Mutational analysis of a minibinder against a Chlamydomonas DRBM domain-containing protein

The target was a DRBM domain-containing protein from Chlamydomonas reinhardtii. Its binding site spanned helices, strands and loops, and combined hydrophobic patches with charged side chains.

Target sequence: MFRRSPSCGSSLDSLSGKRFPAFAVKPKEPGDNYSVCYAQFTFGLGVGDTKEEAVKDAEYVLALGLHMRADQAPIPEPVAMKDAKELARNTLSKLGLREEDIEWVTVEVKPEAIKDEVWD

Starting sequence of the 70-residue binder: MKEEIIEIIKELSKKLGFPSFYINAIEKVFEDNDKELADSMIEAIEIQAPKLSKKDQELFKKLLKLYSKL

Predicted structure:
């Protein structure tokens, strides 16, 4: 019901504007959403009817995931895209995804995306 | 027990809009005993659980109980 950051503005807000590497997965079957998965985090994925909608949803998921983790462990800095591709290789293989299935993107930390949900 | 856990994860993930590549991977993740990816699949539902109906949020609580015994 209530979920509140234990740190007033110092954890999620300090990450505002940072961009984390991610990969967008193209729909493979009729009715599938686009999805966006993070190279450095495992706490969810964004989804949407288009790549742009999925990236926007991924901004929401990223902000929420970082908010929930901010007082449990240090949040890593975004890695360079080259390193992100290395980090994601094993996960892509385990999910049966090939390079042709994905598009590399970045997802911005936007604390505003979860303002109503965190403070409600 | 694993079969029930897998089916609940599939059901909730579908309701959250997760695409077929993700849904199709769930069974293999659990059959391969890939704890890291299995934990990740649970967390993905947990973080977006407020999007679920109250009935499905109760189903998620059942999932957590079953998963904790695994």
């Amino acid at each position: 019901m209530f979920r509140r950051s234990p740190s007033c503005g110092s954890s999620l807000d300090s990450l505002s504007g940072k961009r984390f590497p991610a990969f967008a997965v193209k729909p493979k079957e009729p009715g599938d959403n686009y999805s966006v998965c993070y190279a450095q985090f495992t706490f969810g994925l964004g989804v949407g009817d288009t790549k742009e909608e999925a990236v926007k949803d991924a901004e929401y998921v990223l902000a929420l995931g970082l908010h929930m983790r901010a007082d449990q462990a240090p949040i890593p800095e975004p890695v360079a895209m080259k390193d992100a591709k290395e980090l994601a290789r094993n996960t892509l293989s385990k999910l049966g995804l090939r390079e042709e299935d994905i598009e590399w993107v970045t997802v911005e930390v936007k604390p505003e995306a979860i303002k109503d949900e965190v403070w409600d | 027990m694993k079969e029930e856990i897998i089916e609940i994860i599939k059901e909730l993930s579908k309701k959250l809009g997760f695409p077929s590549f993700y849904i199709n991977a769930i069974e293999k993740v659990f059959e391969d005993n890939d704890k890291e990816l299995a934990d990740s699949m649970i967390e993905a539902i947990e973080i977006q659980a407020p999007k679920l109906s109250k009935k499905d949020q109760e189903l998620f609580k059942k999932l957590l109980k079953l998963y904790s015994k695994l």

Initially, Phe21 in binder helix 2 rested against target Val25, Leu95 and Leu97, while Ile47 in helix 3 met target Phe43, Leu64, Gly65 and Met68. Binder Asp34, Glu43 and Lys51 formed salt bridges with target Lys94, Arg69 and Asp57, respectively. Each mutant was made from, and compared with, the parent sequence, meaning the best binder so far. All structures and binding effects were computed, not measured, and may be mistaken.

1. With phenylalanine 21 mutated to tyrosine, the binder was predicted to hold the target more firmly. The ring stayed against target Val25, Leu95 and Leu97, and a hydrogen bond to target Ser35 appeared. The added hydroxyl probably supplied a polar contact without sacrificing hydrophobic packing. This mutant became the parent sequence.

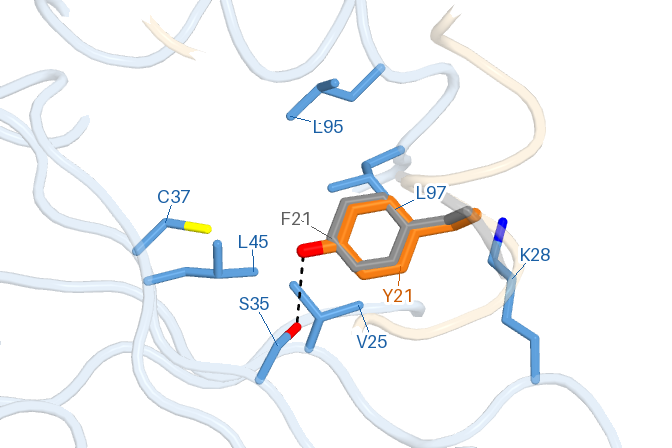
Phenylalanine 21 (gray) to tyrosine (orange), with target residues including Val25, Ser35, Leu95 and Leu97 in blue. These views use one predicted model apiece and draw its polar contacts as dashes; the description keeps to bonds found in a majority of the models.

2. Mutating glutamate 46 to phenylalanine made essentially no difference to predicted complex formation. This helix 3 glutamate had only grazed target Met68, whereas the ring lay against target Met68 and Trp119. The extra contact brought no evident benefit, and the mutation was not kept.

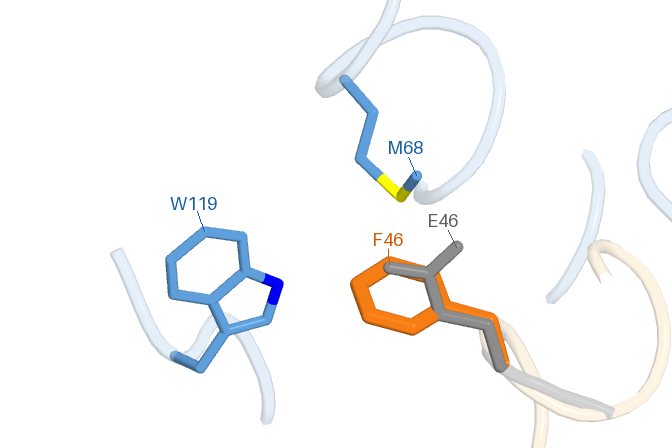
Glutamate 46 to phenylalanine, with target Met68 and Trp119.

3. The mutant combining tyrosine 21 to aspartate, glutamate 43 to proline and isoleucine 47 to leucine looked like a far worse binder than the parent sequence in the model. Binder Asp21 traded the hydrophobic patch for a salt bridge to target Lys28, Pro43 lost the bridge to target Arg69, and Leu47 lost contact with target Val61. Proline may also have strained helix 3, but the individual effects could not be separated.

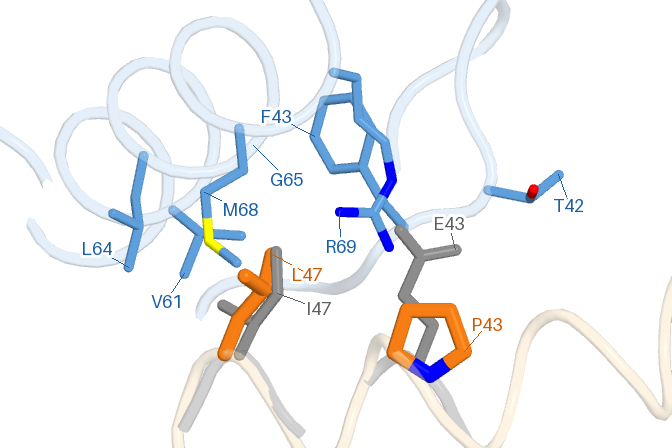
Isoleucine 47 to leucine and glutamate 43 to proline, with target Phe43, Val61, Leu64, Met68 and Arg69.

4. For methionine 41 to tryptophan, binding was expected to be far weaker. The methionine, in helix 3, had brushed target Leu95, and the tryptophan made no lasting target contact. So small a direct loss hardly explained the result; the bulky ring may have disturbed the binder's own packing.

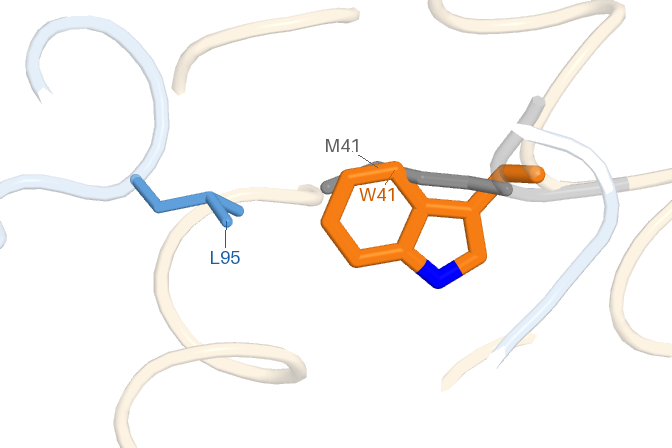
Methionine 41 to tryptophan, with target Leu95.

5. Set against the parent sequence, tyrosine 21 to arginine gave greatly inferior predicted binding. Arginine reached target Asp101 and the backbone of target Gly96, but gave up target Val25, Leu95 and Ser35 and brought its positive charge near target Lys28. The new polar bonds apparently could not replace the aromatic ring's fit.

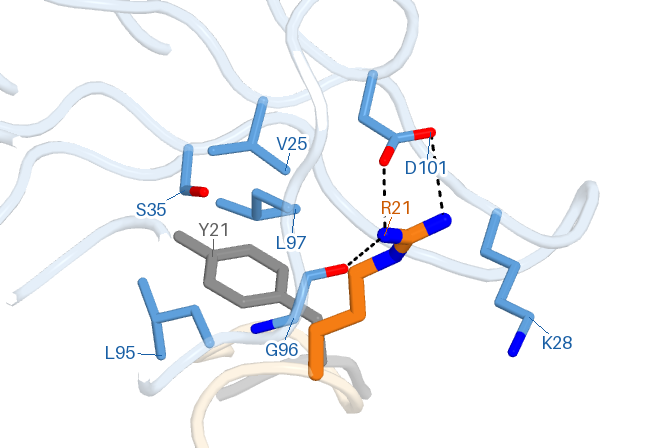
Tyrosine 21 to arginine, with target Val25, Lys28, Leu95, Gly96 and Asp101.

6. With leucine 16 mutated to alanine, the modelled binder held the target about as firmly. Either side chain at this helix 1 position only skimmed target Val47, suggesting that there was little to lose. The parent sequence was retained.

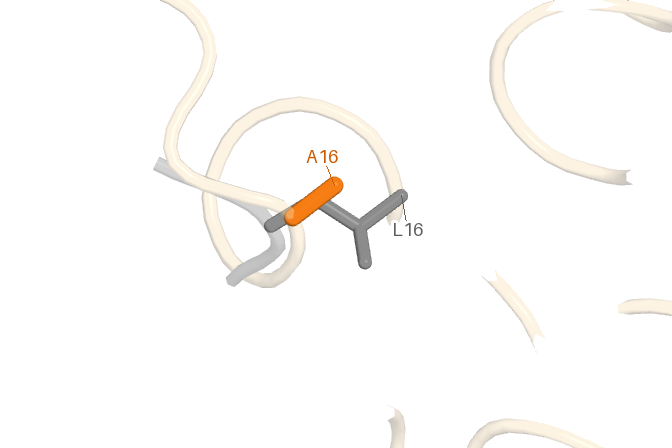
Leucine 16 to alanine, with no target residue near enough to be drawn.

7. Changing alanine 25 to glycine brought a loss in predicted binding. The alanine methyl group in helix 2 had rested on target Leu95, which glycine scarcely reached. Reduced packing and a more flexible helix probably outweighed new contacts from binder Lys28 and Asp32 to target Lys94.

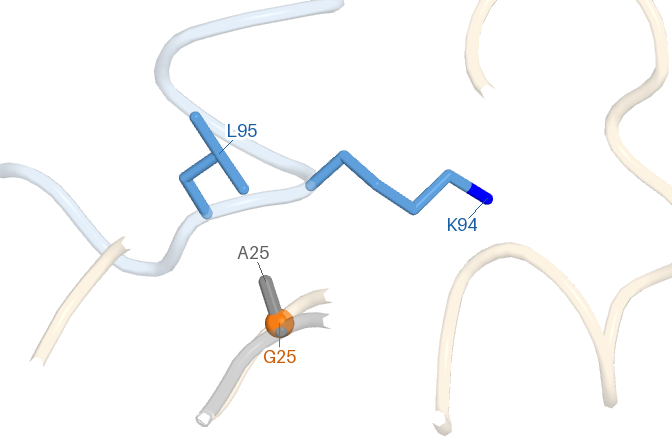
Alanine 25 to glycine, with target Lys94 and Leu95.

8. The aspartate 34 to tyrosine mutant was modelled as a worse binder than the parent sequence. This loop residue still lay against target Lys94 but could no longer form a salt bridge with it, which suggested that the negative charge mattered.

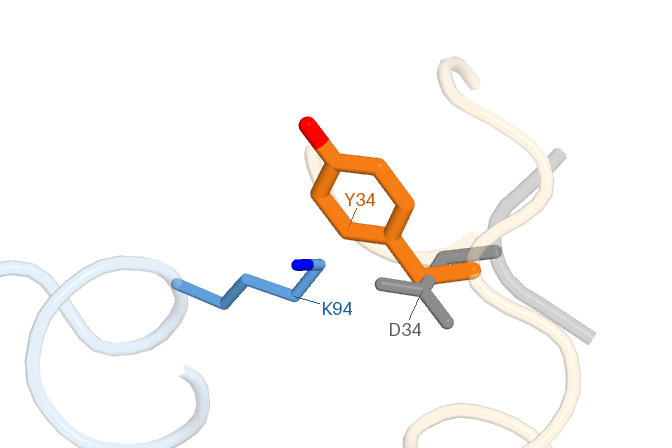
Aspartate 34 to tyrosine, with target Lys94.

9. For glutamate 46 to aspartate, expected binding was on par with that of the parent sequence, which was retained. The shorter acid made only glancing contact with target Phe2 and Met68, remaining as peripheral as the glutamate had been.

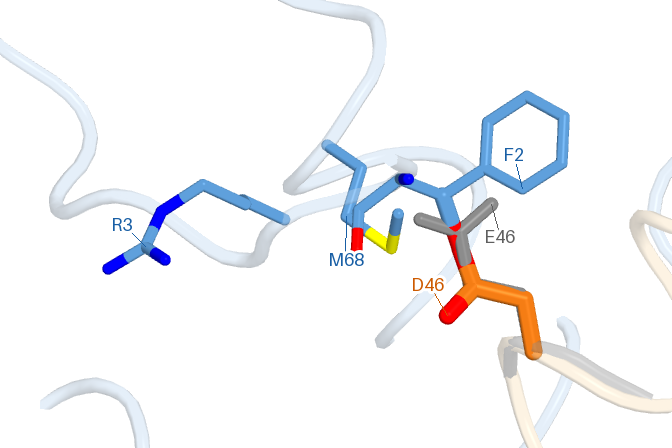
Glutamate 46 to aspartate, with target Phe2, Arg3 and Met68.

10. Compared with the parent sequence, phenylalanine 18 to isoleucine was practically indistinguishable in computed binding. This loop position lost contact with target Val47 but kept target Leu45, so a smaller hydrophobic group seemed sufficient. The mutation was not carried forward.

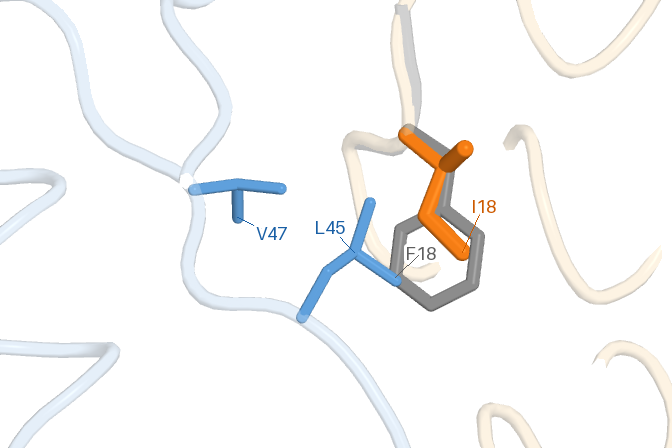
Phenylalanine 18 to isoleucine, with target Leu45 and Val47.

11. With glutamate 46 mutated to proline, the binder was predicted to hold the target far less firmly. The faint contact with target Met68 vanished, and binder Glu43 no longer lay against target Phe43. Because phenylalanine and aspartate had been tolerated here, the likely cause was distortion of helix 3 by proline, which cannot donate a backbone hydrogen bond.

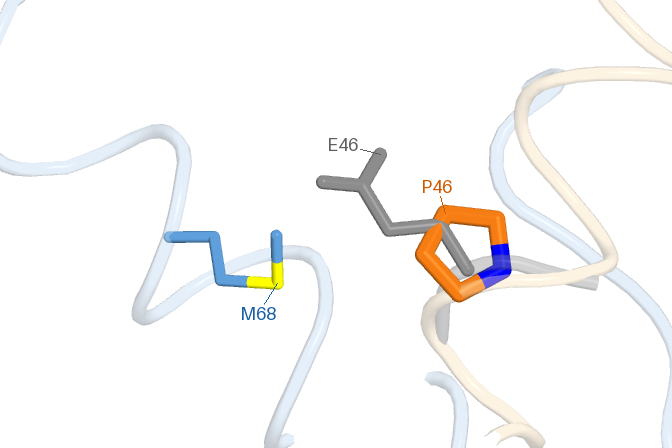
Glutamate 46 to proline, with target Met68.

12. Together, tyrosine 21 to glutamine, glutamate 43 to aspartate and alanine 44 to proline caused a large loss in predicted binding. Binder Gln21 only skimmed the patch that tyrosine had occupied, while Asp43 preserved the bridge to target Arg69. Binder Pro44 pressed more closely than alanine on target Phe43, Gly44 and Leu45. Loss of the ring and a proline within helix 3 were both plausible causes, neither of them isolated.

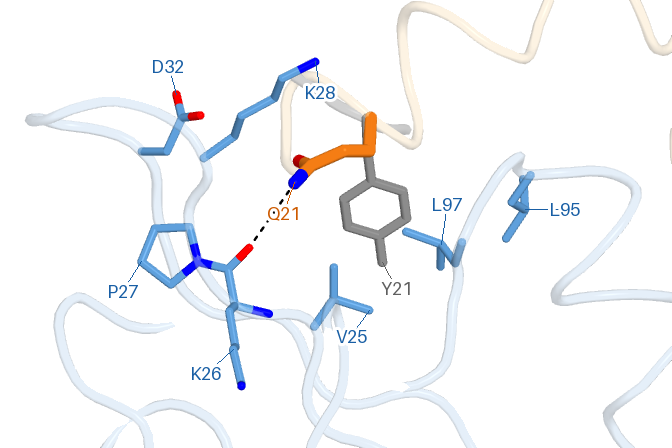
Tyrosine 21 to glutamine, with target Val25, Lys28, Asp32, Leu95 and Leu97.

13. In the model, the tyrosine 22 to tryptophan mutant looked neither better nor worse than the parent sequence. Either ring at this helix 2 position leaned on target Leu45, and the larger one apparently added little. Tyrosine was kept.

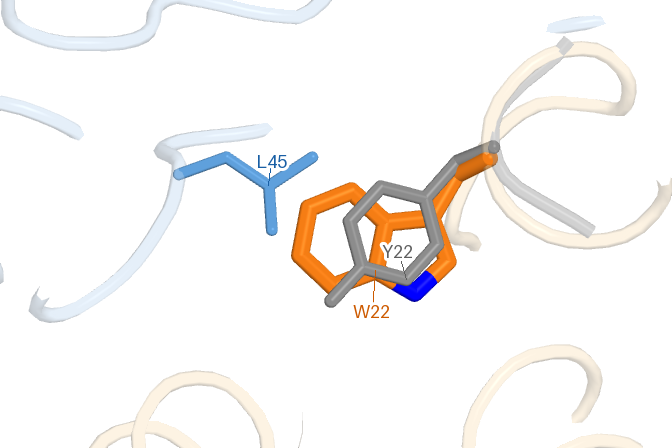
Tyrosine 22 to tryptophan, with target Leu45.

14. For tyrosine 21 to phenylalanine, glutamate 43 to aspartate and glutamine 48 to arginine combined, binding was expected to roughly match that of the parent sequence. Binder Phe21 lost the hydrogen bond to target Ser35, and Asp43 kept the bridge to target Arg69. Binder Arg48 paired with target Asp57, while binder Lys51 switched from that residue to target Glu117. Gains and losses may have cancelled, and none of the mutations was adopted.

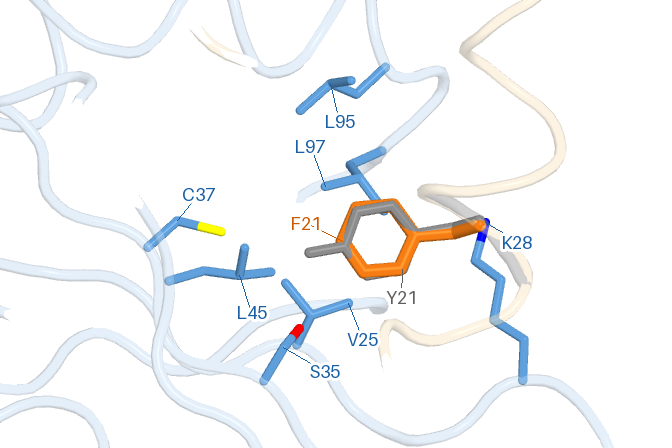
Tyrosine 21 to phenylalanine, with target Val25, Ser35, Leu95 and Leu97.

15. Set against the parent sequence, serine 40 to glycine showed superior predicted binding. This helix 3 position lost its hydrogen bond to the backbone of target Thr42, but binder Glu36 and Leu37 now engaged that threonine, and binder Asp32 formed a salt bridge with target Lys94. Removing the side chain may have let the helix settle closer. This mutant became the parent sequence.

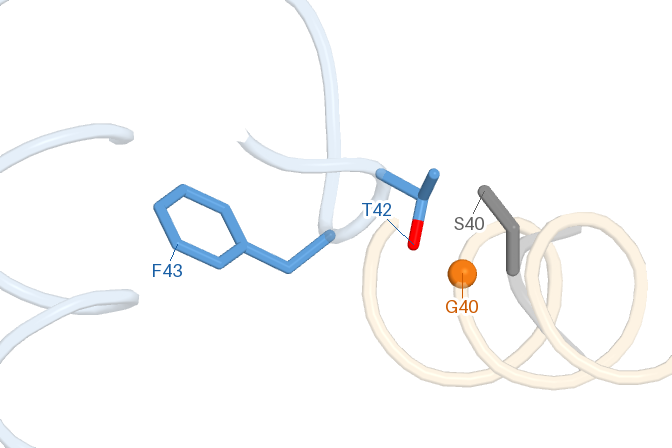
Serine 40 to glycine, with target Thr42 and Phe43.

16. With glutamate 46 mutated to phenylalanine in this new background, the binder was predicted to hold the target about as firmly. Glutamate already lay against target Met68, and the ring merely took over that contact. The parent sequence was unchanged.

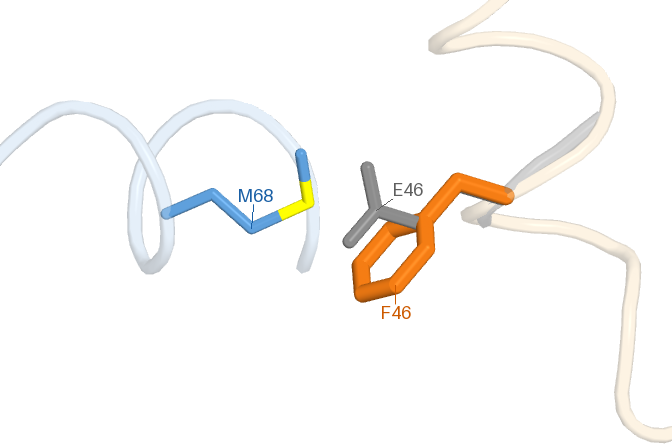
Glutamate 46 to phenylalanine, with target Met68.

17. Combining methionine 1 to proline, aspartate 39 to phenylalanine and glutamate 46 to phenylalanine produced a gain in predicted binding. Binder Phe46 contacted target Phe2 as well as Met68, whereas positions 1, at the N terminus, and 39, in helix 3, had no persistent target contact before or after. Since Phe46 alone had been neutral, the gain appeared to require at least one of the other mutations, for reasons the contacts left unclear. All three entered the parent sequence.

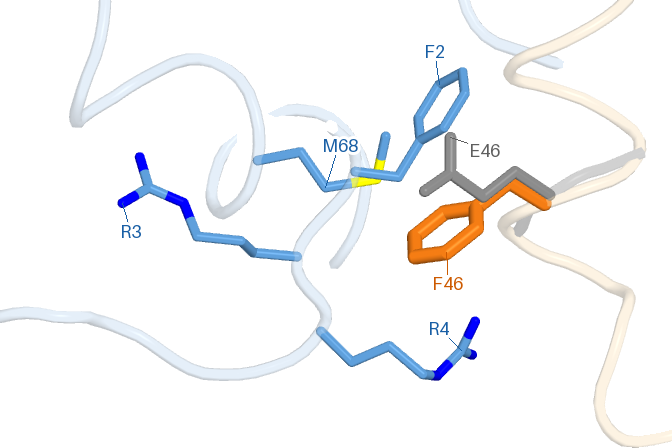
Glutamate 46 to phenylalanine, with target Phe2, Arg3, Arg4 and Met68.

18. The isoleucine 47 to valine mutant was modelled as a worse binder than the parent sequence. Valine kept target Val61, Leu64 and Met68 but lost target Phe43 and Tyr60, including a backbone hydrogen bond to the latter. One carbon smaller, it probably underfilled this hydrophobic site.

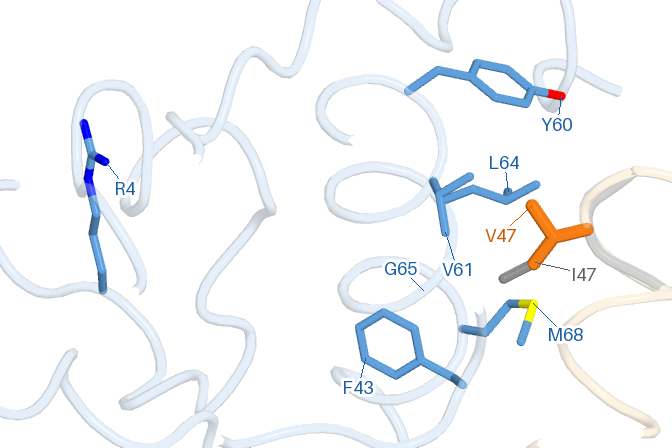
Isoleucine 47 to valine, with target Phe43, Tyr60, Val61, Leu64 and Met68.

The best design was mutant 17, which carried Pro1, Tyr21, Phe39, Gly40 and Phe46. It was predicted to bind far better than the starting design, with a confidently modelled interface.

Final sequence: PKEEIIEIIKELSKKLGFPSYYINAIEKVFEDNDKELAFGMIEAIFIQAPKLSKKDQELFKKLLKLYSKL

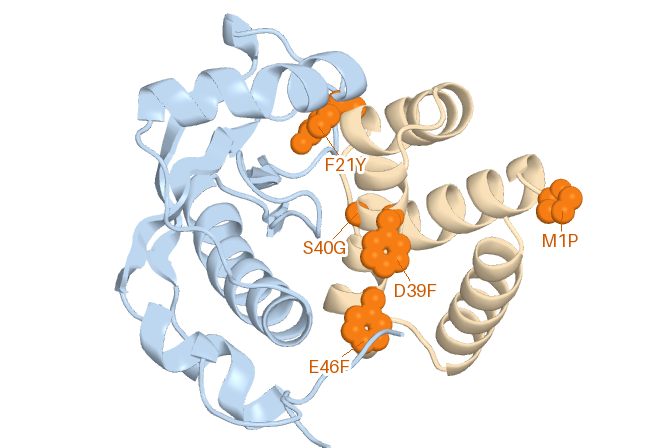
The final complex, with the target in pale blue, the binder in pale orange and side chains differing from the start as orange spheres.

Overall, the predictions favored a binder that filled two hydrophobic patches. Target Val25, Leu95 and Leu97 were best served by an aromatic residue at binder position 21, preferably tyrosine for its bond to target Ser35, with binder Ala25 alongside. The patch around target Phe43, Val61, Leu64 and Met68 preferred isoleucine to valine at binder position 47. Near target Thr42, glycine suited binder position 40 better than serine, and binder Phe46 was favorable only in the mutant that also carried Pro1 and Phe39.

Around these patches, the favored design kept hydrophobic residues at binder positions 18 and 22 against target Leu45, with some latitude in size. It also kept an acid at position 34 for target Lys94, along with Glu43 and Lys51 opposite target Arg69 and Asp57, although those last two positions were never mutated alone. The predictions disfavored charged or nonaromatic polar residues at binder position 21, glycine at 25, tyrosine at 34, tryptophan at 41 and proline within helix 3.